Mutating an antibody Fv against CutA

The target is the divalent-cation tolerance protein CutA from Actinomycetes: MCDDVQPTAAEFVTVQTTVEDEPQAERLAAALLDAGLGACVQVSAVRSFYRWKGEVHDDPEQLLTVKTTAAAVPGIKELLTRDHPYEEPELIVQPILDGSPGYLGWVRENTIAPA

The starting binder is an antibody Fv: VH: EVQLQQSGAELVKPGASVKLSCTASGFRIIYDVIHWVKQRPEQGLEWIGRIVVGKGKTKYDPKFQGKATITADTSSNTAYLQLSSLTSEDTAVYYCARGQLLDYWGQGTTLTVSS VL: DIVLTQSQKFMSTSVGDRVSVTCKASQNIKRWLAWYQQKPGQSPKALIYSASSRLSGVPDRFTGSGSGTDFTLTISNVQSEDLAEYFCQQLKSQARTFGGGTKLEIK

Folding the sequences together gives this model.
């Protein structure tokens, strides 16, 4: 049985990005909510290992997971380009394959509509 | 770079209406929030209201309900403030600003209500 | 409605001094408070967000403190260019109400 979902047709997505500390995460989360670019922004403490400018880093960071719609993604990209504190910020879009109808309806109601 | 360019000074008669404009460059207002702020001579800043442009949703300070109407035109990347039934109390500088934190402001528009 | 009160409307100080501008919220706004500076003839400029976090380019002599209902903007080693009006603003609700402002004069 094939359980494939068509990712290019997904109405709902999560968007992930990472910032340095809680004040930055709070500001970015509030900006996304205010603009209707996310219905919910979850903030998680993470420990990141990465290579940057030739060195390996081991840093605490804050991961933002945005519950939103595909229609909001261009605006999220603009906001992150403008307001994200990193030169090369993490920006990953992942499809939401399924969810409860009430929750996904709430996400739709709290994000911008397709242009 | 982000800029908000406001329309020029207005001299209007009591009882009239006026529509002030705020044109954005460097970002698309459909993905953002535009605020309007009033400042009378020798007085502080008064938040009038805001529009979540992608949702078309407005919120006003109760003092400005019935006085102010905030709209936006995404095709021209412009937000508007309409003020009705003008009195001398409406003589002020009016600012537009964008974002969750009002970190980008227009230059202000001086409105003078005089017979 | 959230009301912000800046009890001092006018303050006078000298270069090199330390001054504190206070802001009191009518209800708990956690750290959702910003400070703005407006120099004569200019648009307001954001200085502090989240009660204590400075925006890029803001000198470290500007410090924000407090949470809940009582907030303070402290300017240490005051400079002549700090002549301005200072406003607090709550960011907890979608209404972005301001405090009444505090005008700082430099002798």
């Amino acid at each position: 049985m094939c359980d494939d979902v068509q990712p290019t047709a997904a109405e709902f997505v999560t968007v992930q990005t990472t910032v340095e500390d809680e004040p930055q995460a709070e500001r970015l989360a509030a900006a996304l909510l205010d603009a209707g670019l996310g219905a919910c922004v979850q903030v998680s403490a993470v420990r990141s290992f990465y290579r940057w400018k030739g060195e390996v880093h081991d840093d605490p960071e804050q991961l933002l997971t945005v519950k939103t719609t595909a229609a909001a993604v261009p605006g999220i990209k603009e906001l992150l380009t403008r307001d994200h504190p990193y030169e090369e910020p993490e920006l990953i879009v992942q499809p939401i394959l399924d969810g409860s109808p009430g929750y996904l309806g709430w996400v739709r109601e709290n994000t911008i509509a397709p242009a | 770079e982000v800029q908000l360019q406001q329309s020029g000074a207005e001299l209007v008669k009591p009882g009239a209406s006026v529509k002030l404009s705020c044109t954005a460059s460097g970002f698309r207002i459909i993905y953002d929030v535009i605020h309007w702020v009033k400042q009378r001579p020798e007085q502080g800043l008064e938040w009038i209201g805001r529009i979540v442009v992608g949702k078309g949703k407005t919120k006003y300070d109760p003092k400005f309900q019935g006085k102010a109407t905030i709209t936006a035109d995404t095709s021209s990347n412009t937000a508007y403030l309409q003020l009705s039934s003008l009195t001398s109390e409406d003589t002020a500088v009016y600012y537009c600003a964008r974002g969750q934190l009002l970190d980008y402001w227009g230059q202000g528009t001086t409105l003078t209500v005089s017979s | 409605d959230i009301v912000l009160t800046q009890s001092q409307k006018f303050m006078s100080t000298s270069v090199g001094d330390r001054v504190s501008v206070t802001c009191k919220a009518s209800q708990n706004i956690k750290r959702w408070l910003a400070w703005y500076q407006q120099k004569p003839g200019q648009s307001p400029k954001a200085l502090i967000y989240s009660a204590s976090s400075r925006l890029s380019g803001v000198p470290d002599r500007f410090t924000g403190s407090g949470s809940g209902t009582d907030f303070t903007l402290t300017i240490s080693n005051v400079q002549s260019e700090d002549l301005a009006e200072y406003f607090c603003q709550q960011l907890k609700s979608q209404a972005r109400t301001f405090g009444g402002g505090t005008k700082l004069e430099i002798k």

Residues are numbered sequentially along each chain, and binder residues carry the label VH or VL. All structures and binding outcomes here are computed, and none has been checked by experiment.

The site is mostly helical. One stretch of the target, from Pro23 to Ala35, sets small alanines among charged Glu26, Arg27 and Asp34. Another presents Pro74, Gly75, Glu78, Arg82 and Asp83. Target Gly36 and Leu37, together with the segment from Glu109 to Ile112, complete the surface. At the start, VL and CDR-H3 cover much of the first stretch, CDR-H1 meets the second, and CDR-H2 reaches toward target Thr111 and Ile112. Each candidate is built on the running best, initially the starting Fv, and compared with it.

Candidate 1. I'd call VH Val52Tyr + VH Gly54Ile a clear loser for predicted binding. In the starting Fv, VH Val52 rests on target Ala35, while VH Gly54 only grazes target Ile112 and Ala113. The candidate has no reliable bound structure, so its new contacts are unknown. Both mutations add bulk to CDR-H2 close to the target, which makes crowding a plausible cause. The starting Fv remains the running best.

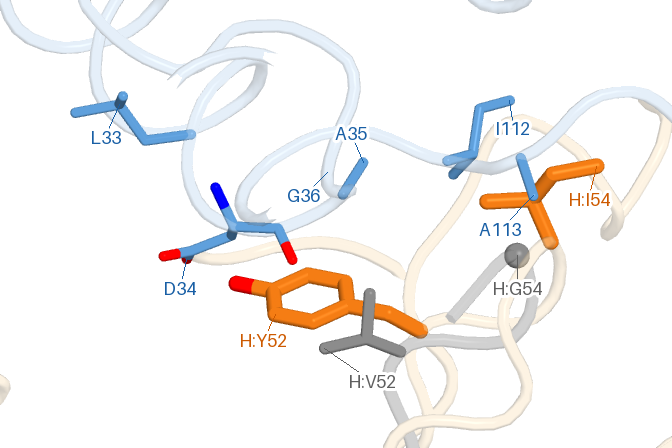
VH Val52Tyr + VH Gly54Ile, overlaid on the earlier design's pose near target Ala35, Ile112 and Ala113, with old side chains in gray, new ones in orange and target residues in blue. Each close-up shows one of several predicted models, with close polar atoms joined by dashes; a bond that most other predictions lack is treated as absent in the text.

Candidate 2. In silico, VH Val52Phe + VH Asp103Glu should lower affinity sharply. Again the Fv cannot be placed with confidence. An aromatic ring may be too large for the spot beside target Ala35. However, VH Asp103 forms a salt bridge with target Arg27 while lying near the like-charged target Asp83, and a longer acid could upset that arrangement. Neither mutation is kept.

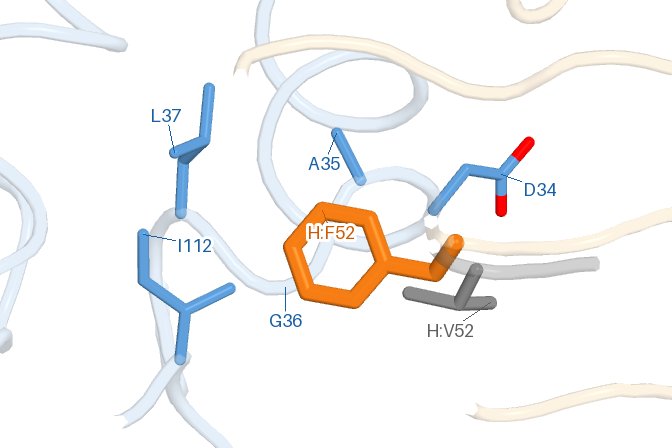
VH Val52Phe, overlaid on the earlier design's pose near target Asp34, Ala35 and Gly36.

Candidate 3. For binding to the target, VH Arg28Thr + VH Gln100Tyr is predicted to be beneficial. VH Thr28 keeps the backbone hydrogen bond to target Glu78 and replaces arginine's salt bridge and packing with a side-chain hydrogen bond. VH Tyr31 stops packing against that glutamate. VH Tyr100 covers target Ala30, Ala31 and Asp34, as the glutamine did, and its flat ring probably suits the small, nonpolar alanines better than a flexible amide. The pair shares the credit and becomes part of the running best.

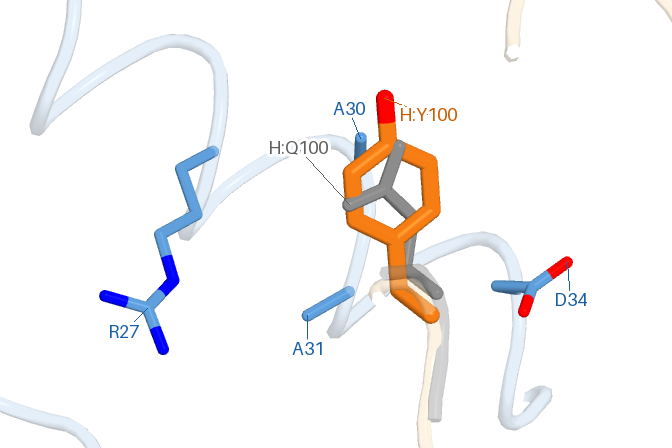
VH Gln100Tyr beside target Arg27, Ala30, Ala31 and Asp34.

Candidate 4. Under VH Thr28Arg + VH Tyr31Thr + VH Lys55Asn, modelled binding is much worse. VH Arg28 regains its salt bridge with target Glu78, but without the hydrogen bonds of threonine. VH Tyr31 had spanned target Leu37, Pro74, Gly75 and Ile112, whereas VH Thr31 packs only against Gly75 and hydrogen-bonds to Glu78. VH Asn55 scarcely reaches target Ile112, giving up lysine's packing and its hydrogen bonds to the backbone of target Glu109 and Thr111. The new polar contacts apparently cannot make up for the surface left uncovered, and the candidate is dropped.

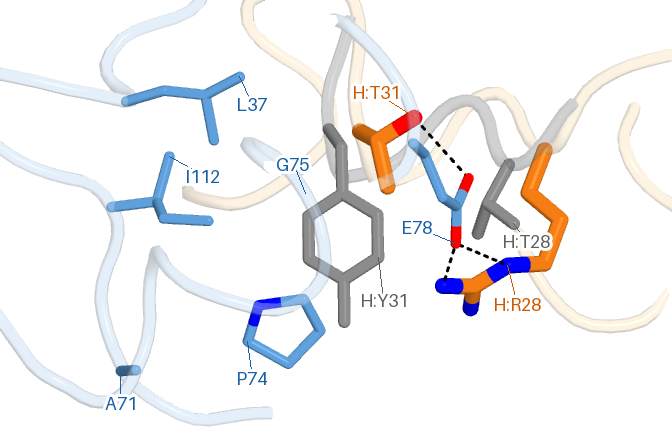
VH Tyr31Thr + VH Thr28Arg near target Leu37, Pro74, Gly75, Glu78 and Ile112.

Candidate 5. VH Arg98Ile + VL Ser53Arg + VL Leu55Tyr leaves predicted binding about level with the running best. VH Ile98 gives up the salt bridge to target Asp83. Meanwhile, VL Arg53 pairs with target Glu20 and Asp21 and packs against Pro23 and Gln24, and VL Tyr55 settles onto target Arg27. The gains may offset the loss, or these contacts may all matter little, as is common for salt bridges exposed to water. The running best stays.

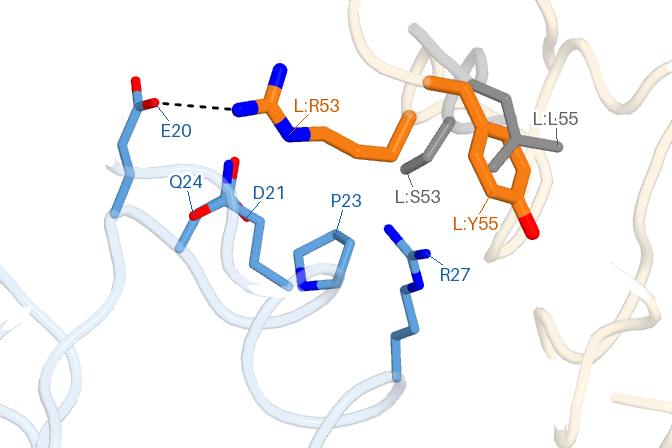
VL Ser53Arg + VL Leu55Tyr near target Glu20, Asp21, Pro23, Gln24 and Arg27.

Candidate 6. I'd call VH Gly26Ala + VH Arg98Pro roughly neutral for predicted binding. VH position 26 has no lasting contact with the target before or after. VH Pro98 loses the salt bridge to target Asp83, and VH Tyr100 slips off target Asp34. With no new contact to compensate this time, the result suggests that VH Arg98 contributes little, perhaps because it also lies near the positive target Arg82. Neither mutation is carried forward.

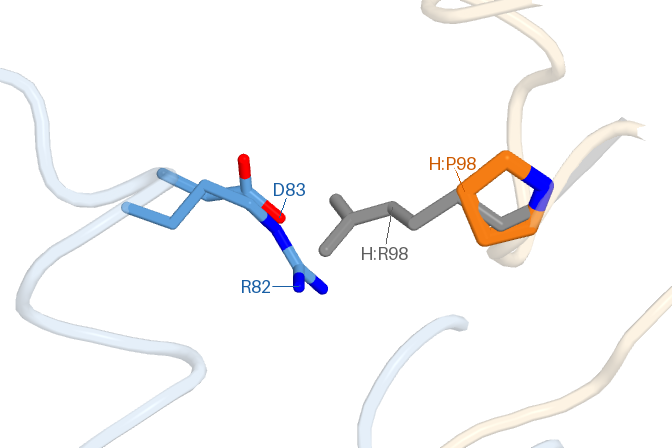
VH Arg98Pro near target Arg82 and Asp83.

Candidate 7. In silico, VH Val52Ala + VH Lys55Leu + VH Lys57Glu should raise affinity. VH Ala52 trades valine's packing on target Ala35 for a light touch on Asp34. VH Leu55 cannot make lysine's hydrogen bonds, but it packs against target Gly36 as well as Thr111 and Ile112. VH position 57 stays clear of the target in both forms. Elsewhere, VH Arg50 gains a salt bridge with target Asp34. One reading is that a smaller residue at 52 and a nonpolar one at 55 let CDR-H2 seat more snugly. All three mutations enter the running best.

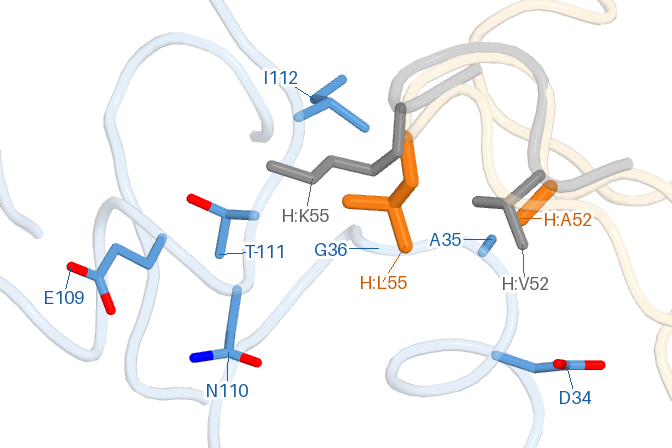
VH Lys55Leu + VH Val52Ala near target Asp34, Ala35, Gly36, Thr111 and Ile112.

Candidate 8. For binding to the target, VH Tyr31Ala + VL Arg96Leu is predicted to be very harmful. VH Ala31 only brushes the patch that tyrosine covered, and VL Leu96 loses the salt bridge to target Asp34. The side-chain hydrogen bond from VH Thr28 to target Glu78 also goes, as does the packing of VH Leu55 on target Ile112. Removing the ring probably loosens this whole corner, although the lost charge may contribute. The candidate is set aside.

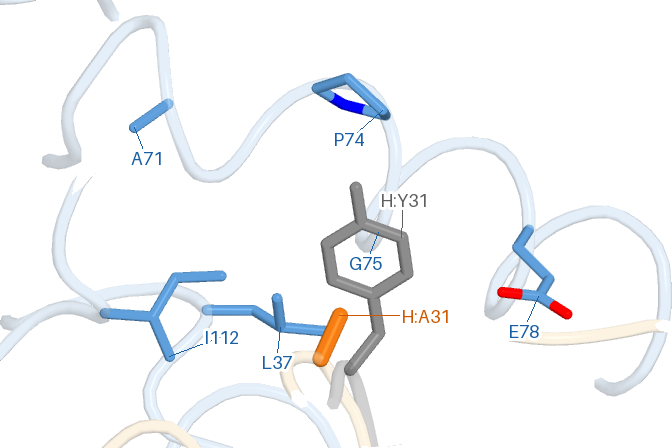
VH Tyr31Ala near target Leu37, Pro74, Gly75 and Ile112.

Candidate 9. Under VH Phe27Tyr + VH Arg50Lys + VL Ser53Tyr, modelled binding is essentially unaffected. VH Lys50 preserves the salt bridge with target Asp34, so either positive side chain seems to serve. VH Tyr27 packs against target Glu78, and VL Tyr53 hydrogen-bonds to target Asp21 while covering Pro23 and Gln24. On the other side of the ledger, VH Thr28 loses its hydrogen bonds to target Glu78, and VH Asp32 loses its salt bridge with target Arg82. The changes may simply cancel, and the running best stands.

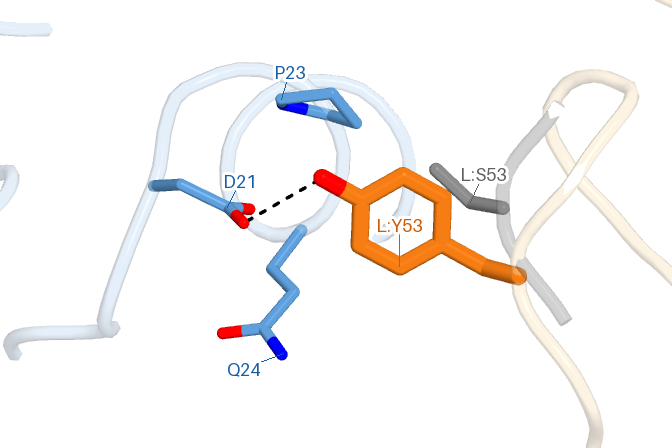
VL Ser53Tyr beside target Asp21, Pro23 and Gln24.

Candidate 10. VH Tyr31Phe + VH Asp32Thr + VH Asp103Ser sends predicted binding far below the running best. No trustworthy complex emerges. VH Phe31 keeps the ring and lacks only the hydroxyl, while the other mutations remove the acids that paired with target Arg82 and Arg27. Losing both charge pairs is a reasonable explanation, but the hydroxyl's role cannot be separated from theirs. None of these mutations is kept.

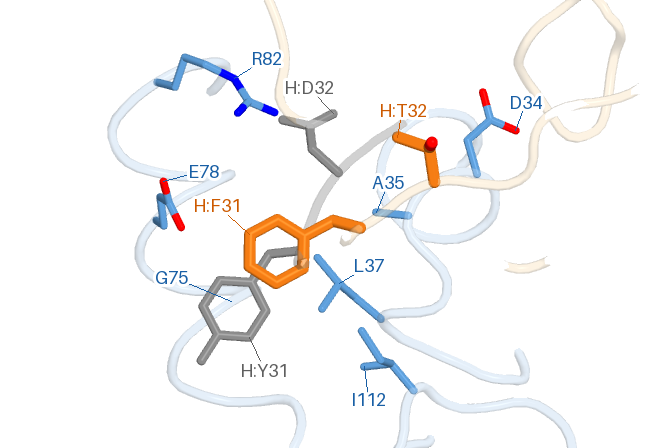
VH Tyr31Phe + VH Asp32Thr near target Leu37, Gly75, Glu78 and Arg82.

Candidate 11. I'd call VH Leu55Tyr + VH Asp103Tyr + VL Arg31Lys a loser by a wide margin for predicted binding. VH Tyr55 hydrogen-bonds to the backbone of target Glu109 and packs against Asn110 and Thr111, but leaves Gly36 and Ile112. VH Tyr103 makes no steady contact, so target Arg27 loses its salt bridge, along with its packing against VH Leu101. VL Lys31 still pairs with target Glu26. That points to the VH mutations as the likelier causes, and the candidate is dropped.

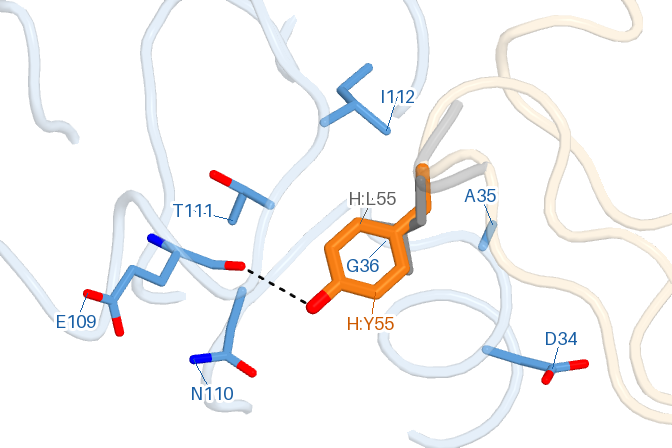
VH Leu55Tyr near target Gly36, Glu109, Asn110, Thr111 and Ile112.

Candidate 12. In silico, VH Thr28Lys + VH Val33His should lower affinity substantially. VH Lys28 hardly meets target Glu78, despite its opposite charge, and threonine's hydrogen bonds disappear. VH His33 keeps valine's packing on target Asp34 and Ala35 and adds hydrogen bonds to their backbone. Yet VH Arg50 loses target Asp34, VH Tyr31 shifts from target Leu37 toward Glu78, and VH Leu101 leaves target Arg27. The larger histidine may win its contacts by displacing its neighbours. The running best is unchanged.

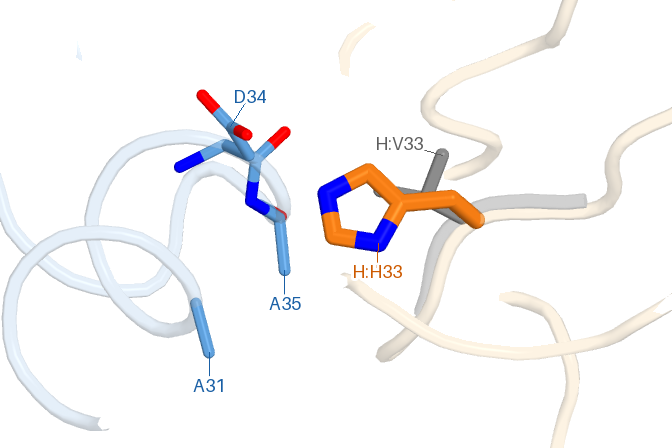
VH Val33His beside target Ala31, Asp34 and Ala35.

Candidate 13. For binding to the target, VH Gly54Tyr + VH Tyr100Val + VL Tyr49Phe is predicted to be strongly harmful. VH Tyr54 reaches target Leu37 and hydrogen-bonds to the backbone of Ala71 and Thr111. However, VH Tyr31 and VH Leu55 both lose target Ile112, and VH Thr28 loses its side-chain bond to target Glu78, which suggests that the added ring disturbs the existing fit. VH Val100 still meets target Ala30 and Ala31, though with a smaller side chain, and VL Phe49 retains target Pro23 and Arg27. Nothing is carried forward.

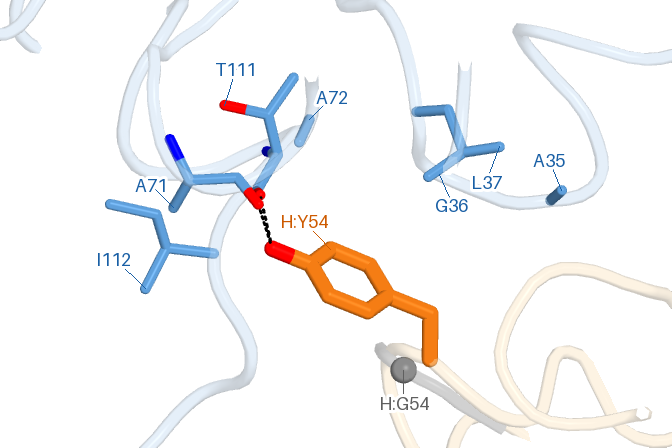
VH Gly54Tyr near target Leu37, Ala71, Thr111 and Ile112.

Candidate 14. Under VH Arg50Phe + VL Ser50Leu, modelled binding is worse. VH Phe50 cannot form the salt bridge with target Asp34 and finds no other stable contact. VL Leu50 packs against target Pro23 and Glu26, which serine only grazed. Since lysine is tolerated at VH position 50 in candidate 9, the missing positive charge is the likelier problem. The candidate is set aside.

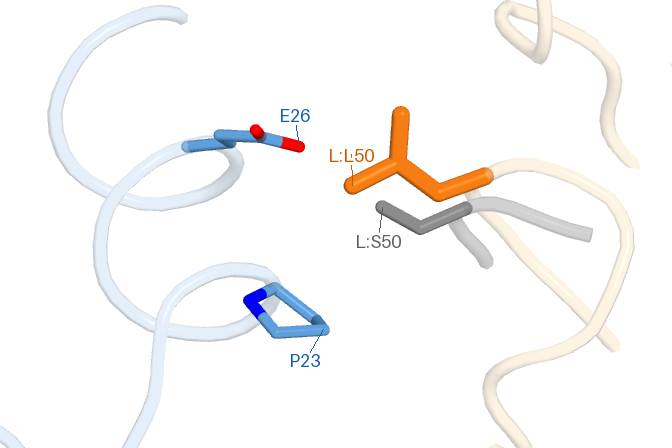
VL Ser50Leu beside target Pro23 and Glu26.

Candidate 15. VH Ile29Phe + VH Leu55Met lifts predicted binding above the running best. VH Met55 keeps leucine's packing on target Gly36, Thr111 and Ile112 and extends it to Asn110. Its unbranched, flexible chain may follow this surface more closely. VH position 29 has no steady target contact in either form, so any effect is presumably indirect, perhaps through the shape of CDR-H1. The gain comes even though VL Arg96 loses its salt bridge with target Asp34. Both mutations join the running best.

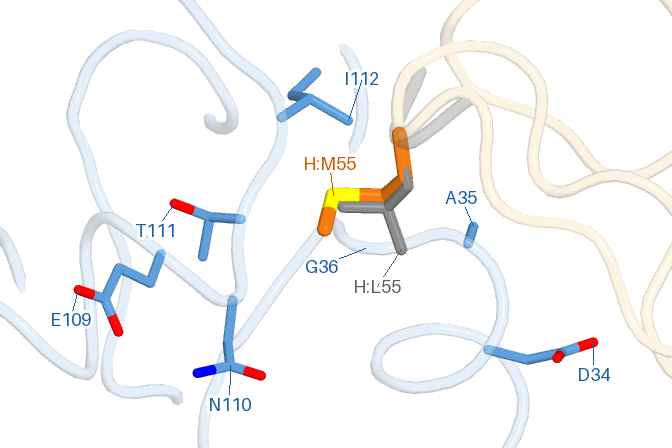
VH Leu55Met near target Gly36, Asn110, Thr111 and Ile112.

Candidate 16. I'd call VH Thr28Arg + VH Phe29Ile a loser for predicted binding. Both mutations restore starting residues. VH Arg28 keeps the backbone hydrogen bond to target Glu78 and swaps threonine's side-chain bond for a salt bridge, while VH Ile29 stays off the target. VH Asp103 regains a salt bridge with target Arg27, and VL Trp32 loses its packing on target Ala30. The contacts do not clearly explain the decline, but added salt bridges are evidently no guarantee of a gain. The reversions are not kept.

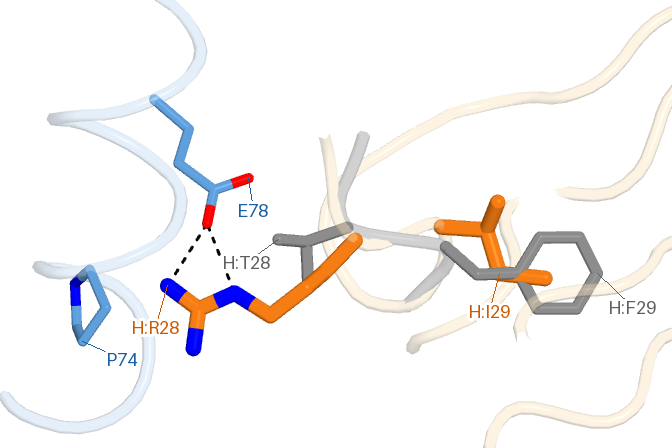
VH Thr28Arg + VH Phe29Ile near target Pro74 and Glu78.

Candidate 17. In silico, VH Tyr31Asp + VH Gly54Val should lower affinity greatly. The candidate has no dependable binding pose. VH Asp31 would put a negative charge on a largely nonpolar patch, close to target Glu78, and VH Val54 would add a branched side chain where glycine just clears target Ile112. Either could be responsible, and the running best stays.

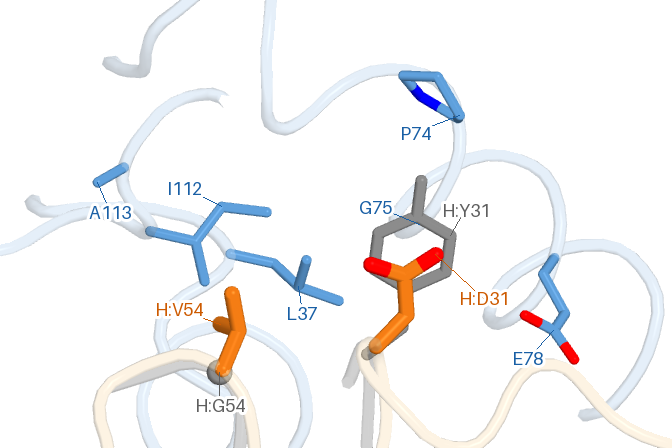
VH Tyr31Asp + VH Gly54Val near target Leu37, Pro74, Gly75, Glu78 and Ile112.

The best design overall is candidate 15: VH: EVQLQQSGAELVKPGASVKLSCTASGFTFIYDVIHWVKQRPEQGLEWIGRIAVGMGETKYDPKFQGKATITADTSSNTAYLQLSSLTSEDTAVYYCARGYLLDYWGQGTTLTVSS VL: DIVLTQSQKFMSTSVGDRVSVTCKASQNIKRWLAWYQQKPGQSPKALIYSASSRLSGVPDRFTGSGSGTDFTLTISNVQSEDLAEYFCQQLKSQARTFGGGTKLEIK

Relative to the start, it carries VH Arg28Thr + VH Ile29Phe + VH Val52Ala + VH Lys55Met + VH Lys57Glu + VH Gln100Tyr, with VL unchanged. Its predicted binding is far better than that of the starting Fv, and its interface is modelled with confidence.

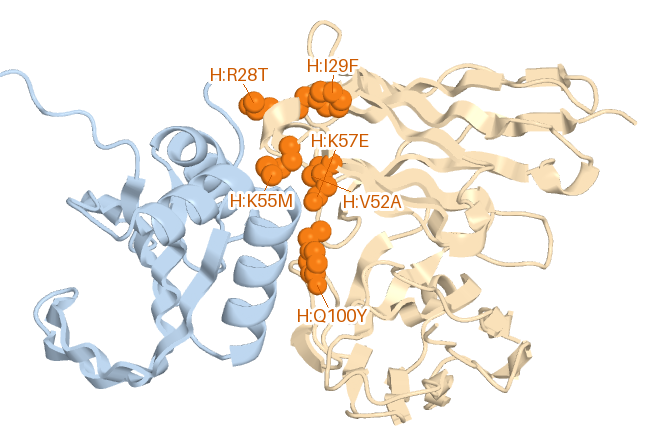
The whole final complex, with the target in pale blue, the binder in pale orange and the side chains that differ from the start as orange spheres.

What does this target want from a binder? Because the mutations come in groups, each preference is an inference. The predictions favor close coverage of the target's nonpolar surface: tyrosine at VH 31 across Leu37, Pro74, Gly75 and Ile112, tyrosine at VH 100 over Ala30 and Ala31, and methionine or leucine at VH 55 against Gly36, Thr111 and Ile112. Around target Ala35 and Ile112, they favor compact neighbours, namely VH Val33, VH Ala52 and VH Gly54. VL Trp32 and VL Tyr49, never replaced or changed only conservatively, pack against the helix bearing target Glu26, Arg27 and Ala30.

Among polar contacts, the predictions favor a positive side chain at VH 50 for target Asp34 and a short hydrogen-bond donor at VH 28 for target Glu78. Aspartate is the safer choice at VH 32, which pairs with target Arg82, and at VH 103, although the latter's salt bridge is absent from the final model. VH 98 and VL 53 appear tolerant of change. The moves to avoid are replacing VH Tyr31, enlarging VH 33, 52 or 54, removing the charge at VH 50, and pursuing new hydrogen bonds or salt bridges at the expense of packing that already fits.